# Shaping a minibinder for nickel superoxide dismutase

The target, a nickel superoxide dismutase from Chloroflexota (possibly one domain of it): MFNPLGWIKPQIALAHCDIPCGIYDPVSAKIAAQTVQKMTLRIQALERPGDGDAAGFADYANKIARYVEVKEQHAETCKHELAVLWADYGWPNTPDGFDLHGTFNAALKLAGQCKQNVDMAKCEELVATCDAIAAAFWATKGETYSDPLSTARYGA

The starting minibinder, 64 residues long: GSAKFKRERKKFLRLAKQIIQVFKDHGDEKNASIVEEMYETVKKNPSAKVLYIMKGKFKKAFLN

Backbone model:
């Protein structure tokens, strides 16, 4: 749950949203976005069982419900991680030409769309936007961003 | 509280709507109709009791 307007958080699991804990890394948002992408792939790969396969139907229906729930949960996690990074990092030395607020606003909207829909195109856009944010983030630290193991992280 | 109820009801409706469409996309109109009935019942009846009953029915049908 994102709240840039100053909700009280010091006694809740989200207390660290307002306190710079010293470690920020966009990879947490990207992993959540890739989990959304993986659940979407799994949903789309499921096939309706043949007639008369009662056990197969129970299993397939259970998987659909579970995958949609996990997808929504991780889309929410992605929104939260993006919101924390946006609100709390401070963004020193933001690269010229990087539209910080526009890119984060778009990322949060994409995460919300992935939360509410089963839409692979939106998942891919979300992951790409997480990469753009990561590149900008590491540039603020004088580093060049690369995630060469990205595809291996979520496998098939 | 009333805020928790509104949040949980919105979450239920959001999940159900997606699940209905996934069942339809897989050609499973029977399960899509089961979830549609639950969705419409919760949408038409903003009651914590109705939400509780429909969440229980959904869990029994799909999450066991």
């Amino acid at each position: 749950m994102f709240n840039p307007l100053g909700w009280i958080k010091p006694q809740i699991a989200l207390a660290h949203c307002d306190i710079p804990c010293g470690i920020y890394d966009p990879v947490s948002a990207k992993i959540a976005a890739q989990t959304v992408q993986k659940m979407t792939l799994r949903i789309q790969a499921l096939e309706r069982p043949g007639d008369g396969d009662a056990a197969g139907f129970a299993d397939y229906a259970n998987k659909i419900a579970r995958y949609v729930e996990v997808k929504e949960q991780h889309a929410e996690t992605c929104k939260h991680e993006l919101a924390v990074l946006w609100a709390d990092y401070g963004w020193p030395n933001t690269p010229d030409g990087f539209d910080l607020h526009g890119t984060f606003n778009a990322a949060l909207k994409l995460a919300g769309q992935c939360k509410q829909n089963v839409d692979m195109a939106k998942c891919e856009e979300l992951v790409a936007t997480c990469d753009a944010i990561a590149a900008a983030f590491w540039a603020t630290k004088g580093e060049t961003y690369s995630d060469p193991l990205s595809t291996a992280r979520y496998g098939a | 509280g009333s805020a928790k109820f509104k949040r949980e009801r919105k979450k239920f409706l959001r999940l159900a709507k997606q699940i209905i469409q996934v069942f339809k996309d897989h050609g499973d109109e029977k399960n899509a109709s089961i979830v549609e009935e639950m969705y419409e019942t919760v949408k038409k009846n903003p009651s914590a009791k109705v939400l509780y009953i429909m969440k229980g029915k959904f869990k029994k049908a799909f999450l066991n």

The site is mostly helical. Target residues I43, L46, F57, Y60, A61, I64, A65 and V68 form a largely nonpolar surface, bordered by the target's R48 at one end and its E69, K71, E72, K115 and Q116 at the other. The binder lays its first helix along this surface, with further contacts from the following loop and its third helix.

All structures and binding changes here are computed predictions, and none has been checked by experiment. Each mutant is compared with its parent, the best design so far, and its substitutions carry forward only if it becomes the new parent. Residues belong to the binder unless marked as the target's.

## 1. D28E

The D28E mutant and its parent bind about equally: true or false? False; the mutant is predicted to bind far worse.

D28, in the loop after the first helix, rests against target Y60 and hydrogen-bonds to it. With glutamate there, the binder cannot be placed reliably on the target. The charge is unchanged, so the extra methylene group may carry the carboxylate beyond the spot where it fits.

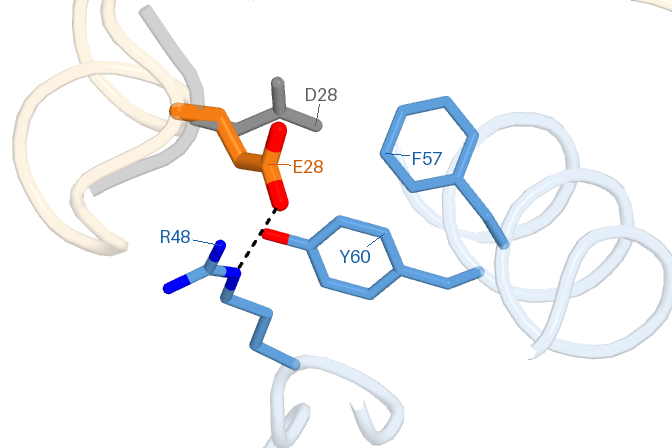
D28E near target R48, F57 and Y60, with the old side chain in gray, the new one in orange and target residues in blue. Each close-up shows one of several predicted models, with close polar atoms joined by dashes; the text counts only contacts that most of the models share.

## 2. Q18F

Should Q18F be avoided? Yes, predicted binding drops sharply.

From the first helix, Q18 lies against target V68, Q116 and N117 and hydrogen-bonds to target K71 and the backbone of target K115. The mutant has no dependable binding position. Phenylalanine cannot form those bonds, and its ring may be too bulky for this polar niche.

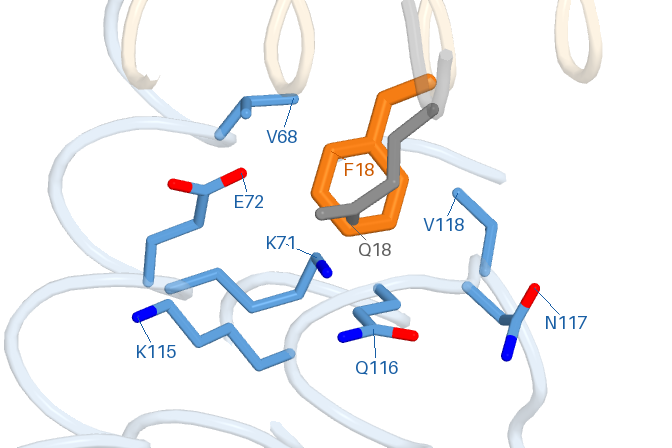
Q18F among target V68, K71, K115, Q116 and N117.

## 3. L15I

Is L15I favourable or unfavourable for binding? It is predicted to be favourable, and this mutant becomes the parent.

L15, in the first helix, touches target V68 and E72. Isoleucine keeps target E72 but trades target V68 for E69, while H26 loses a hydrogen bond to the backbone of target I43. Branching closer to the backbone may fit this spot better, though the contacts alone do not explain the gain.

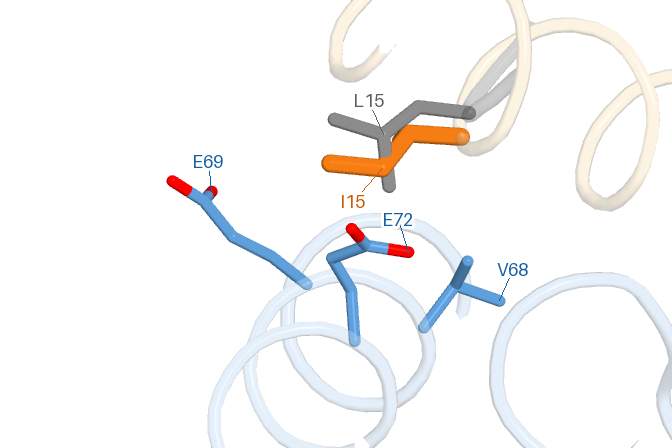
L15I beside target V68, E69 and E72.

## 4. F23N

Is it true that F23N leaves binding about the same? No, the modelled binding is far weaker.

F23, in the first helix, covers target Y60, A61 and I64. Asparagine replaces that packing with a hydrogen bond to target Y60, and the binder shifts. New contacts, including a salt bridge from K11 to target E69, apparently cannot make up for the lost nonpolar surface.

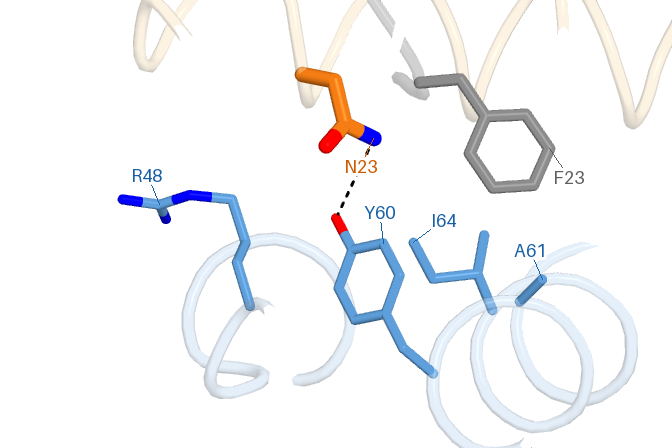
F23N with target Y60, A61 and I64.

## 5. F23L

Is F23L a substitution to avoid? Yes, it brings a large loss in computed binding.

Leucine meets target F57 instead of the target's Y60, A61 and I64. The binder shifts again, and I15 loses contact with target E69 and E72. Taken with F23N, this suggests that being hydrophobic is not enough at position 23, and that the ring's size and flat shape matter.

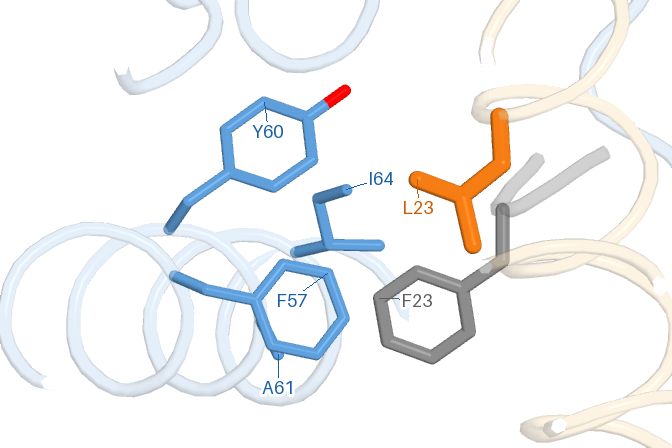
F23L with target F57, Y60, A61 and I64.

## 6. I19M and D28P

Do I19M and D28P together help or hinder binding? They are predicted to hinder it severely.

In the parent, I19 of the first helix sits against target A65 and V68, and D28 bonds to target Y60. No convincing complex emerges for the mutant. Methionine is more flexible than isoleucine, while proline removes the carboxylate and constrains the loop; either or both could be responsible.

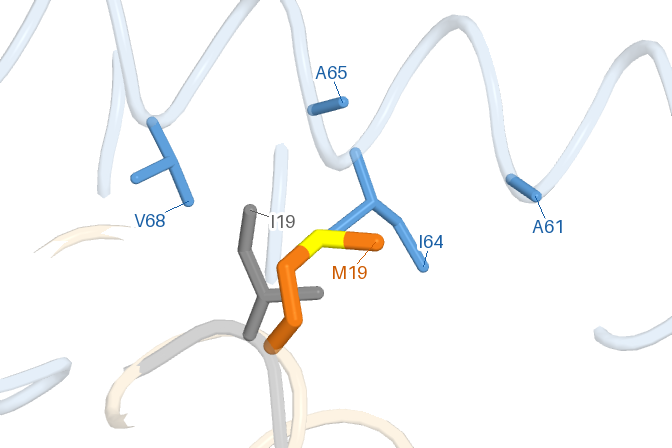
I19M facing target A61, I64, A65 and V68.

## 7. K11R and K24R

A mutant with K11R and K24R binds about as well as its parent: true or false? False; it is predicted to bind better, and both substitutions carry forward.

Both positions lie in the first helix. K11 only grazes target E72, whereas R11 rests against it and forms a salt bridge with target E69. Position 24 has no lasting target contact before or after. Arginine's reach toward the acidic patch is a plausible explanation, but neither substitution is tested alone.

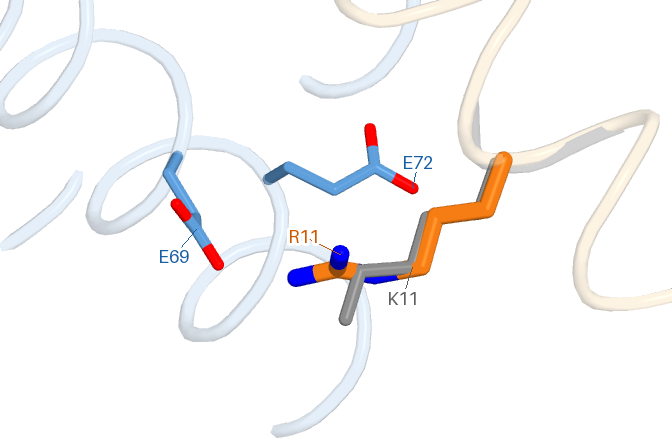
K11R beside target E69 and E72.

## 8. I15L and E29K

Should the pairing of I15L and E29K be avoided? Yes, expected binding falls steeply.

Restoring leucine moves position 15 from target E69 back to target V68, and H26 regains its bond to the backbone of target I43. Position 29, in the second helix, makes no steady contact with either side chain. The loss agrees with the earlier preference for isoleucine, although the charge reversal may add to it.

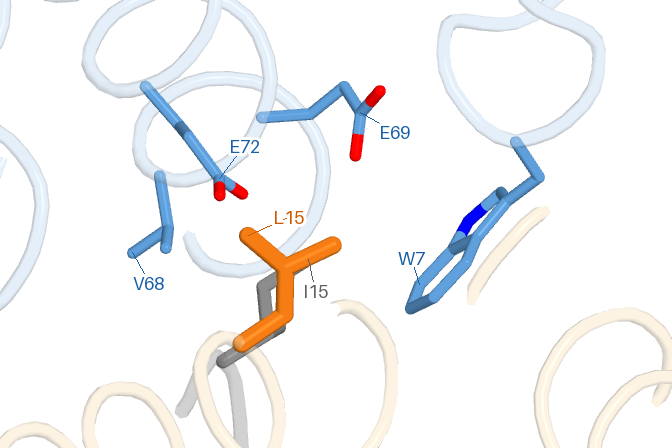
I15L with target W7, V68, E69 and E72.

## 9. N31M

Does N31M work for or against binding? Against it, according to the prediction.

N31, in the second helix, just brushes target A61, while methionine settles against target F57. The nearby loop changes partners: D28 gains a salt bridge with target R48 but loses its hydrogen bond to target Y60, and the G27 backbone loses its bond to target R48. That exchange may cost more than the new packing provides.

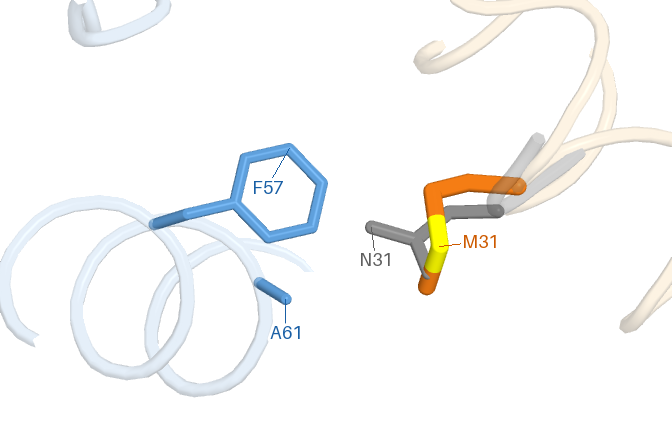
N31M near target F57 and A61.

## 10. I15K and D28V

Is it true that combining I15K and D28V makes little difference? No, the mutant is predicted to bind far worse.

The parent's I15 leans on target E69 and E72, and its D28 bonds to target Y60. Lysine might seem suited to those glutamates, yet the mutant's placement is uncertain. Valine cannot keep the hydrogen bond and lysine gives up compact packing, so the cause could lie at either position.

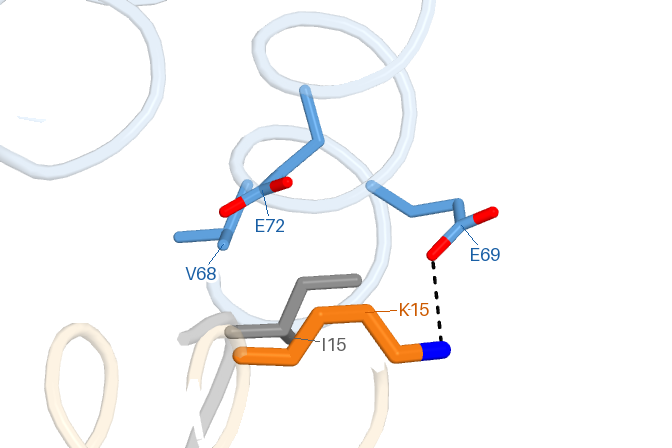
I15K beside target V68, E69 and E72.

## 11. H26F

Should H26F be avoided? No, it boosts predicted binding, and this mutant becomes the parent.

At the end of the first helix, H26 touches target Y60 and hydrogen-bonds to the backbone of target L46. Phenylalanine gives up the bond but nestles among target L46, R48, Y60 and I64. A larger, nonpolar ring probably fills this mostly hydrophobic corner better.

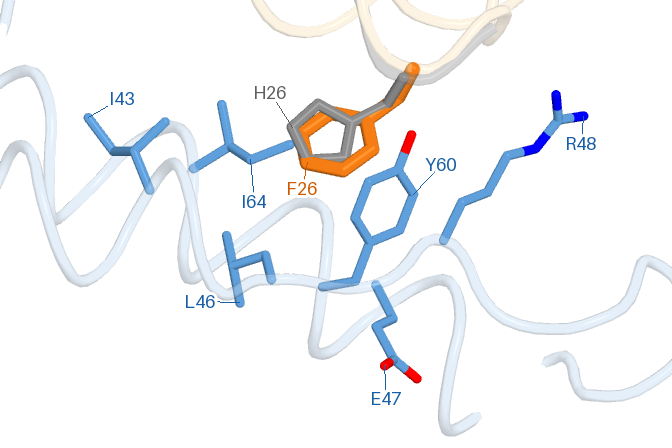
H26F among target I43, L46, R48, Y60 and I64.

## 12. I15F and F23L

Are I15F and F23L favourable or unfavourable together? The prediction is strongly unfavourable.

I15 meets target E69 and E72 in the parent, and F23 covers target Y60, A61 and I64. The mutant finds no well-defined seat. F23L is already damaging alone in an earlier parent, so this result says little about a ring at position 15.

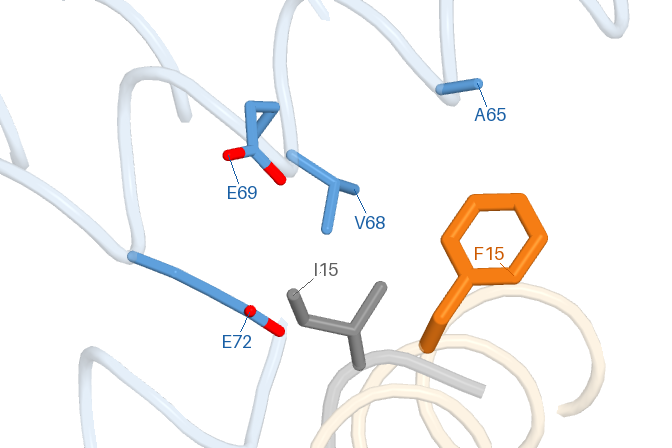
I15F with target A65, V68, E69 and E72.

## 13. I19L and F26I

With I19L and F26I, binding stays about level: true or false? False; computed binding is much poorer.

The parent's I19 contacts target I64, A65 and V68, while F26 fills the corner by target L46 and Y60. Both replacements are hydrophobic, yet the modelled complex becomes unreliable. Shape therefore seems to matter at one or both positions.

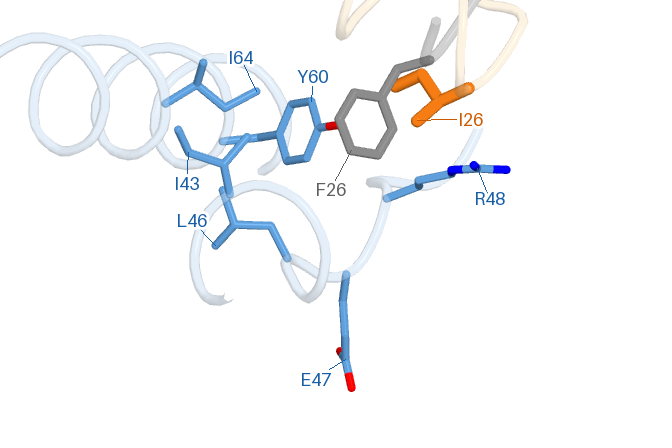
F26I among target L46, R48, Y60 and I64.

## 14. R11H and D28I

Is the combination of R11H and D28I best avoided? Yes, predicted binding suffers badly.

In this parent, R11 rests on target E72, and D28 touches target F57 and Y60, bonding to the latter. The mutant's contacts are too uncertain to read. Histidine is shorter than arginine and mostly uncharged, and isoleucine has no side-chain hydrogen-bonding group, so both may contribute.

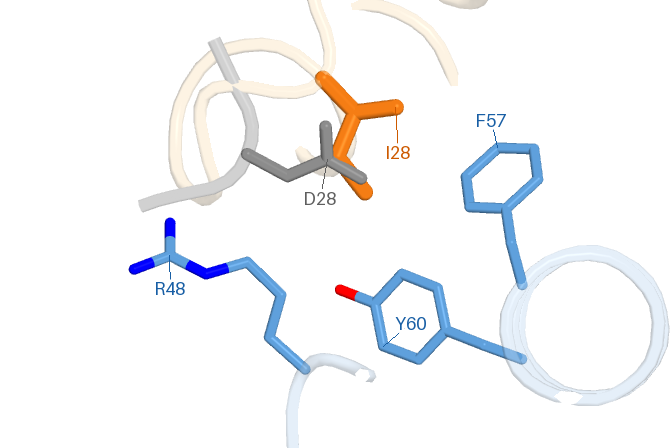
D28I near target R48, F57 and Y60.

## 15. Q18W and G27S

Do Q18W and G27S together strengthen or weaken binding? They are expected to weaken it greatly.

Q18 bonds to target K71 and K115 in the parent, and the backbone of loop residue G27 bonds to target R48. No trustworthy arrangement appears for the mutant. Tryptophan may pose the same problem as phenylalanine at position 18, but serine could also disturb a turn that relies on glycine's flexibility.

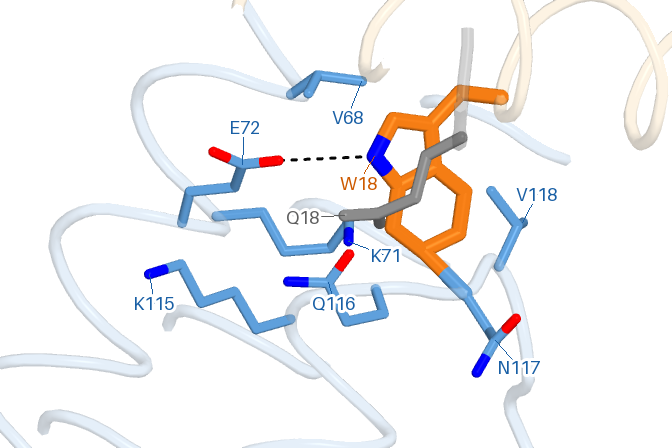
Q18W among target V68, K71, K115, Q116 and N117.

## 16. N31V

Does the N31V mutant bind about as well as its parent? No, it is predicted to bind worse.

N31 only skims target F57, Y60 and A61, whereas valine presses against target F57. As with methionine, D28 gains a salt bridge with target R48 while G27 loses its backbone bond to that residue. The repeated pattern suggests that a hydrophobic residue here unsettles the loop's contacts.

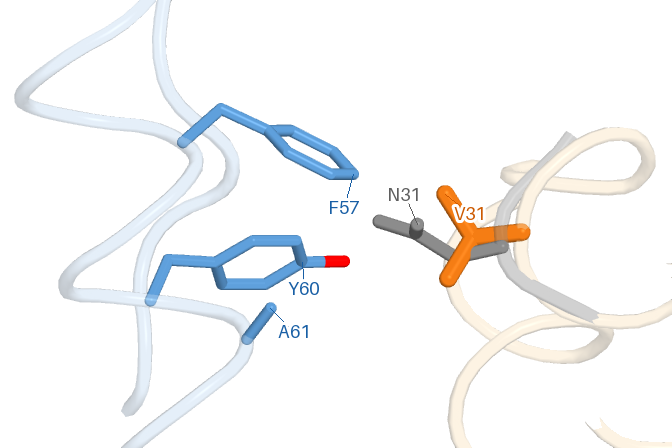
N31V near target F57, Y60 and A61.

## 17. F26N

Should a designer avoid F26N? Yes, modelled binding declines.

F26 fits against target L46, R48, Y60 and I64, but asparagine makes only glancing contact with target L46, R48 and Y60. Since phenylalanine also outperforms histidine, this corner appears to reward broad nonpolar coverage over hydrogen-bonding capacity.

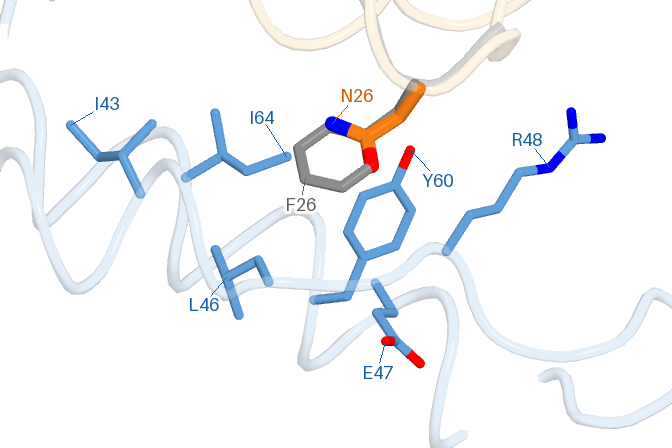
F26N among target L46, R48, Y60 and I64.

## 18. R11N

Is R11N favourable or unfavourable? It is unfavourable for predicted binding.

R11 reaches target E72, while asparagine keeps no stable contact. Q18 gains a hydrogen bond to target E72, but packing is lost between I15 and target E69, Q18 and target N117, and V22 and target I43. Arginine's long, positive side chain may help seat the whole helix.

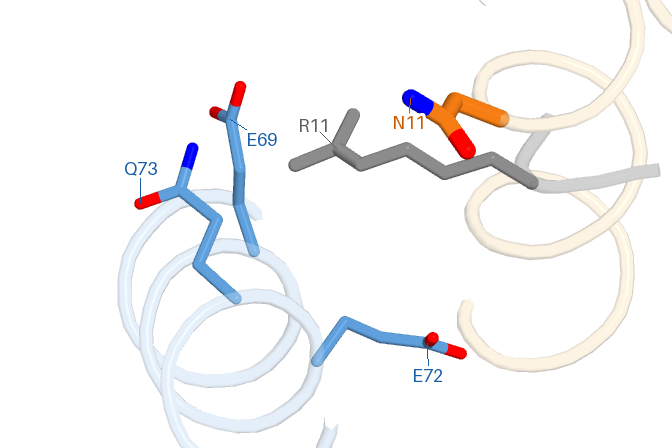
R11N beside target E69, E72 and Q73.

## The best design and what this target wants

The best design is mutant 11, which carries K11R, L15I, K24R and H26F and is predicted to bind far better than the start, with a confidently modelled interface.

Its sequence: GSAKFKRERKRFLRIAKQIIQVFRDFGDEKNASIVEEMYETVKKNPSAKVLYIMKGKFKKAFLN

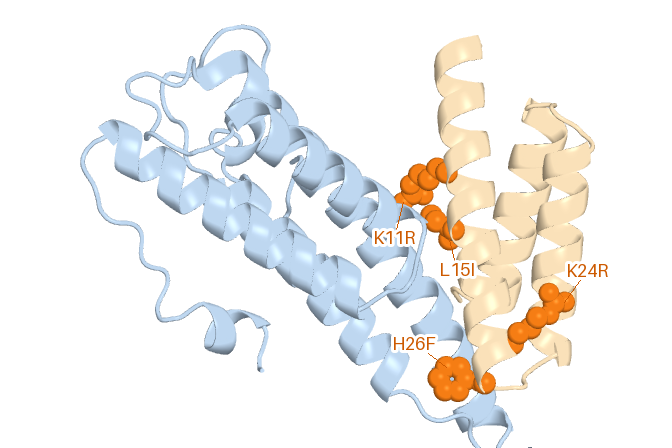
The whole final complex, with the target in pale blue, the binder in pale orange and side chains that differ from the start as orange spheres.

The predictions favour a first helix that matches the target's nonpolar surface in shape. Phenylalanines at 23 and 26 cover the area around target Y60 and I64, and the smaller replacements tried fare worse. I19 and V22 extend this face, supported by F58, F62 and L63, although none of these is tested individually.

Toward the polar end, they favour arginine at 11 and isoleucine at 15, near target E69 and E72, and a hydrogen-bonding glutamine at 18 for target K71 and the target's K115 backbone. In the loop, they favour a short aspartate at 28 bonded to target Y60, and apparently an intact bond from the G27 backbone to target R48.

On these predictions, the things to avoid are losing either ring at 23 or 26, placing an aromatic residue at 18, lengthening D28, shortening R11, and replacing the polar N31 with a hydrophobic side chain.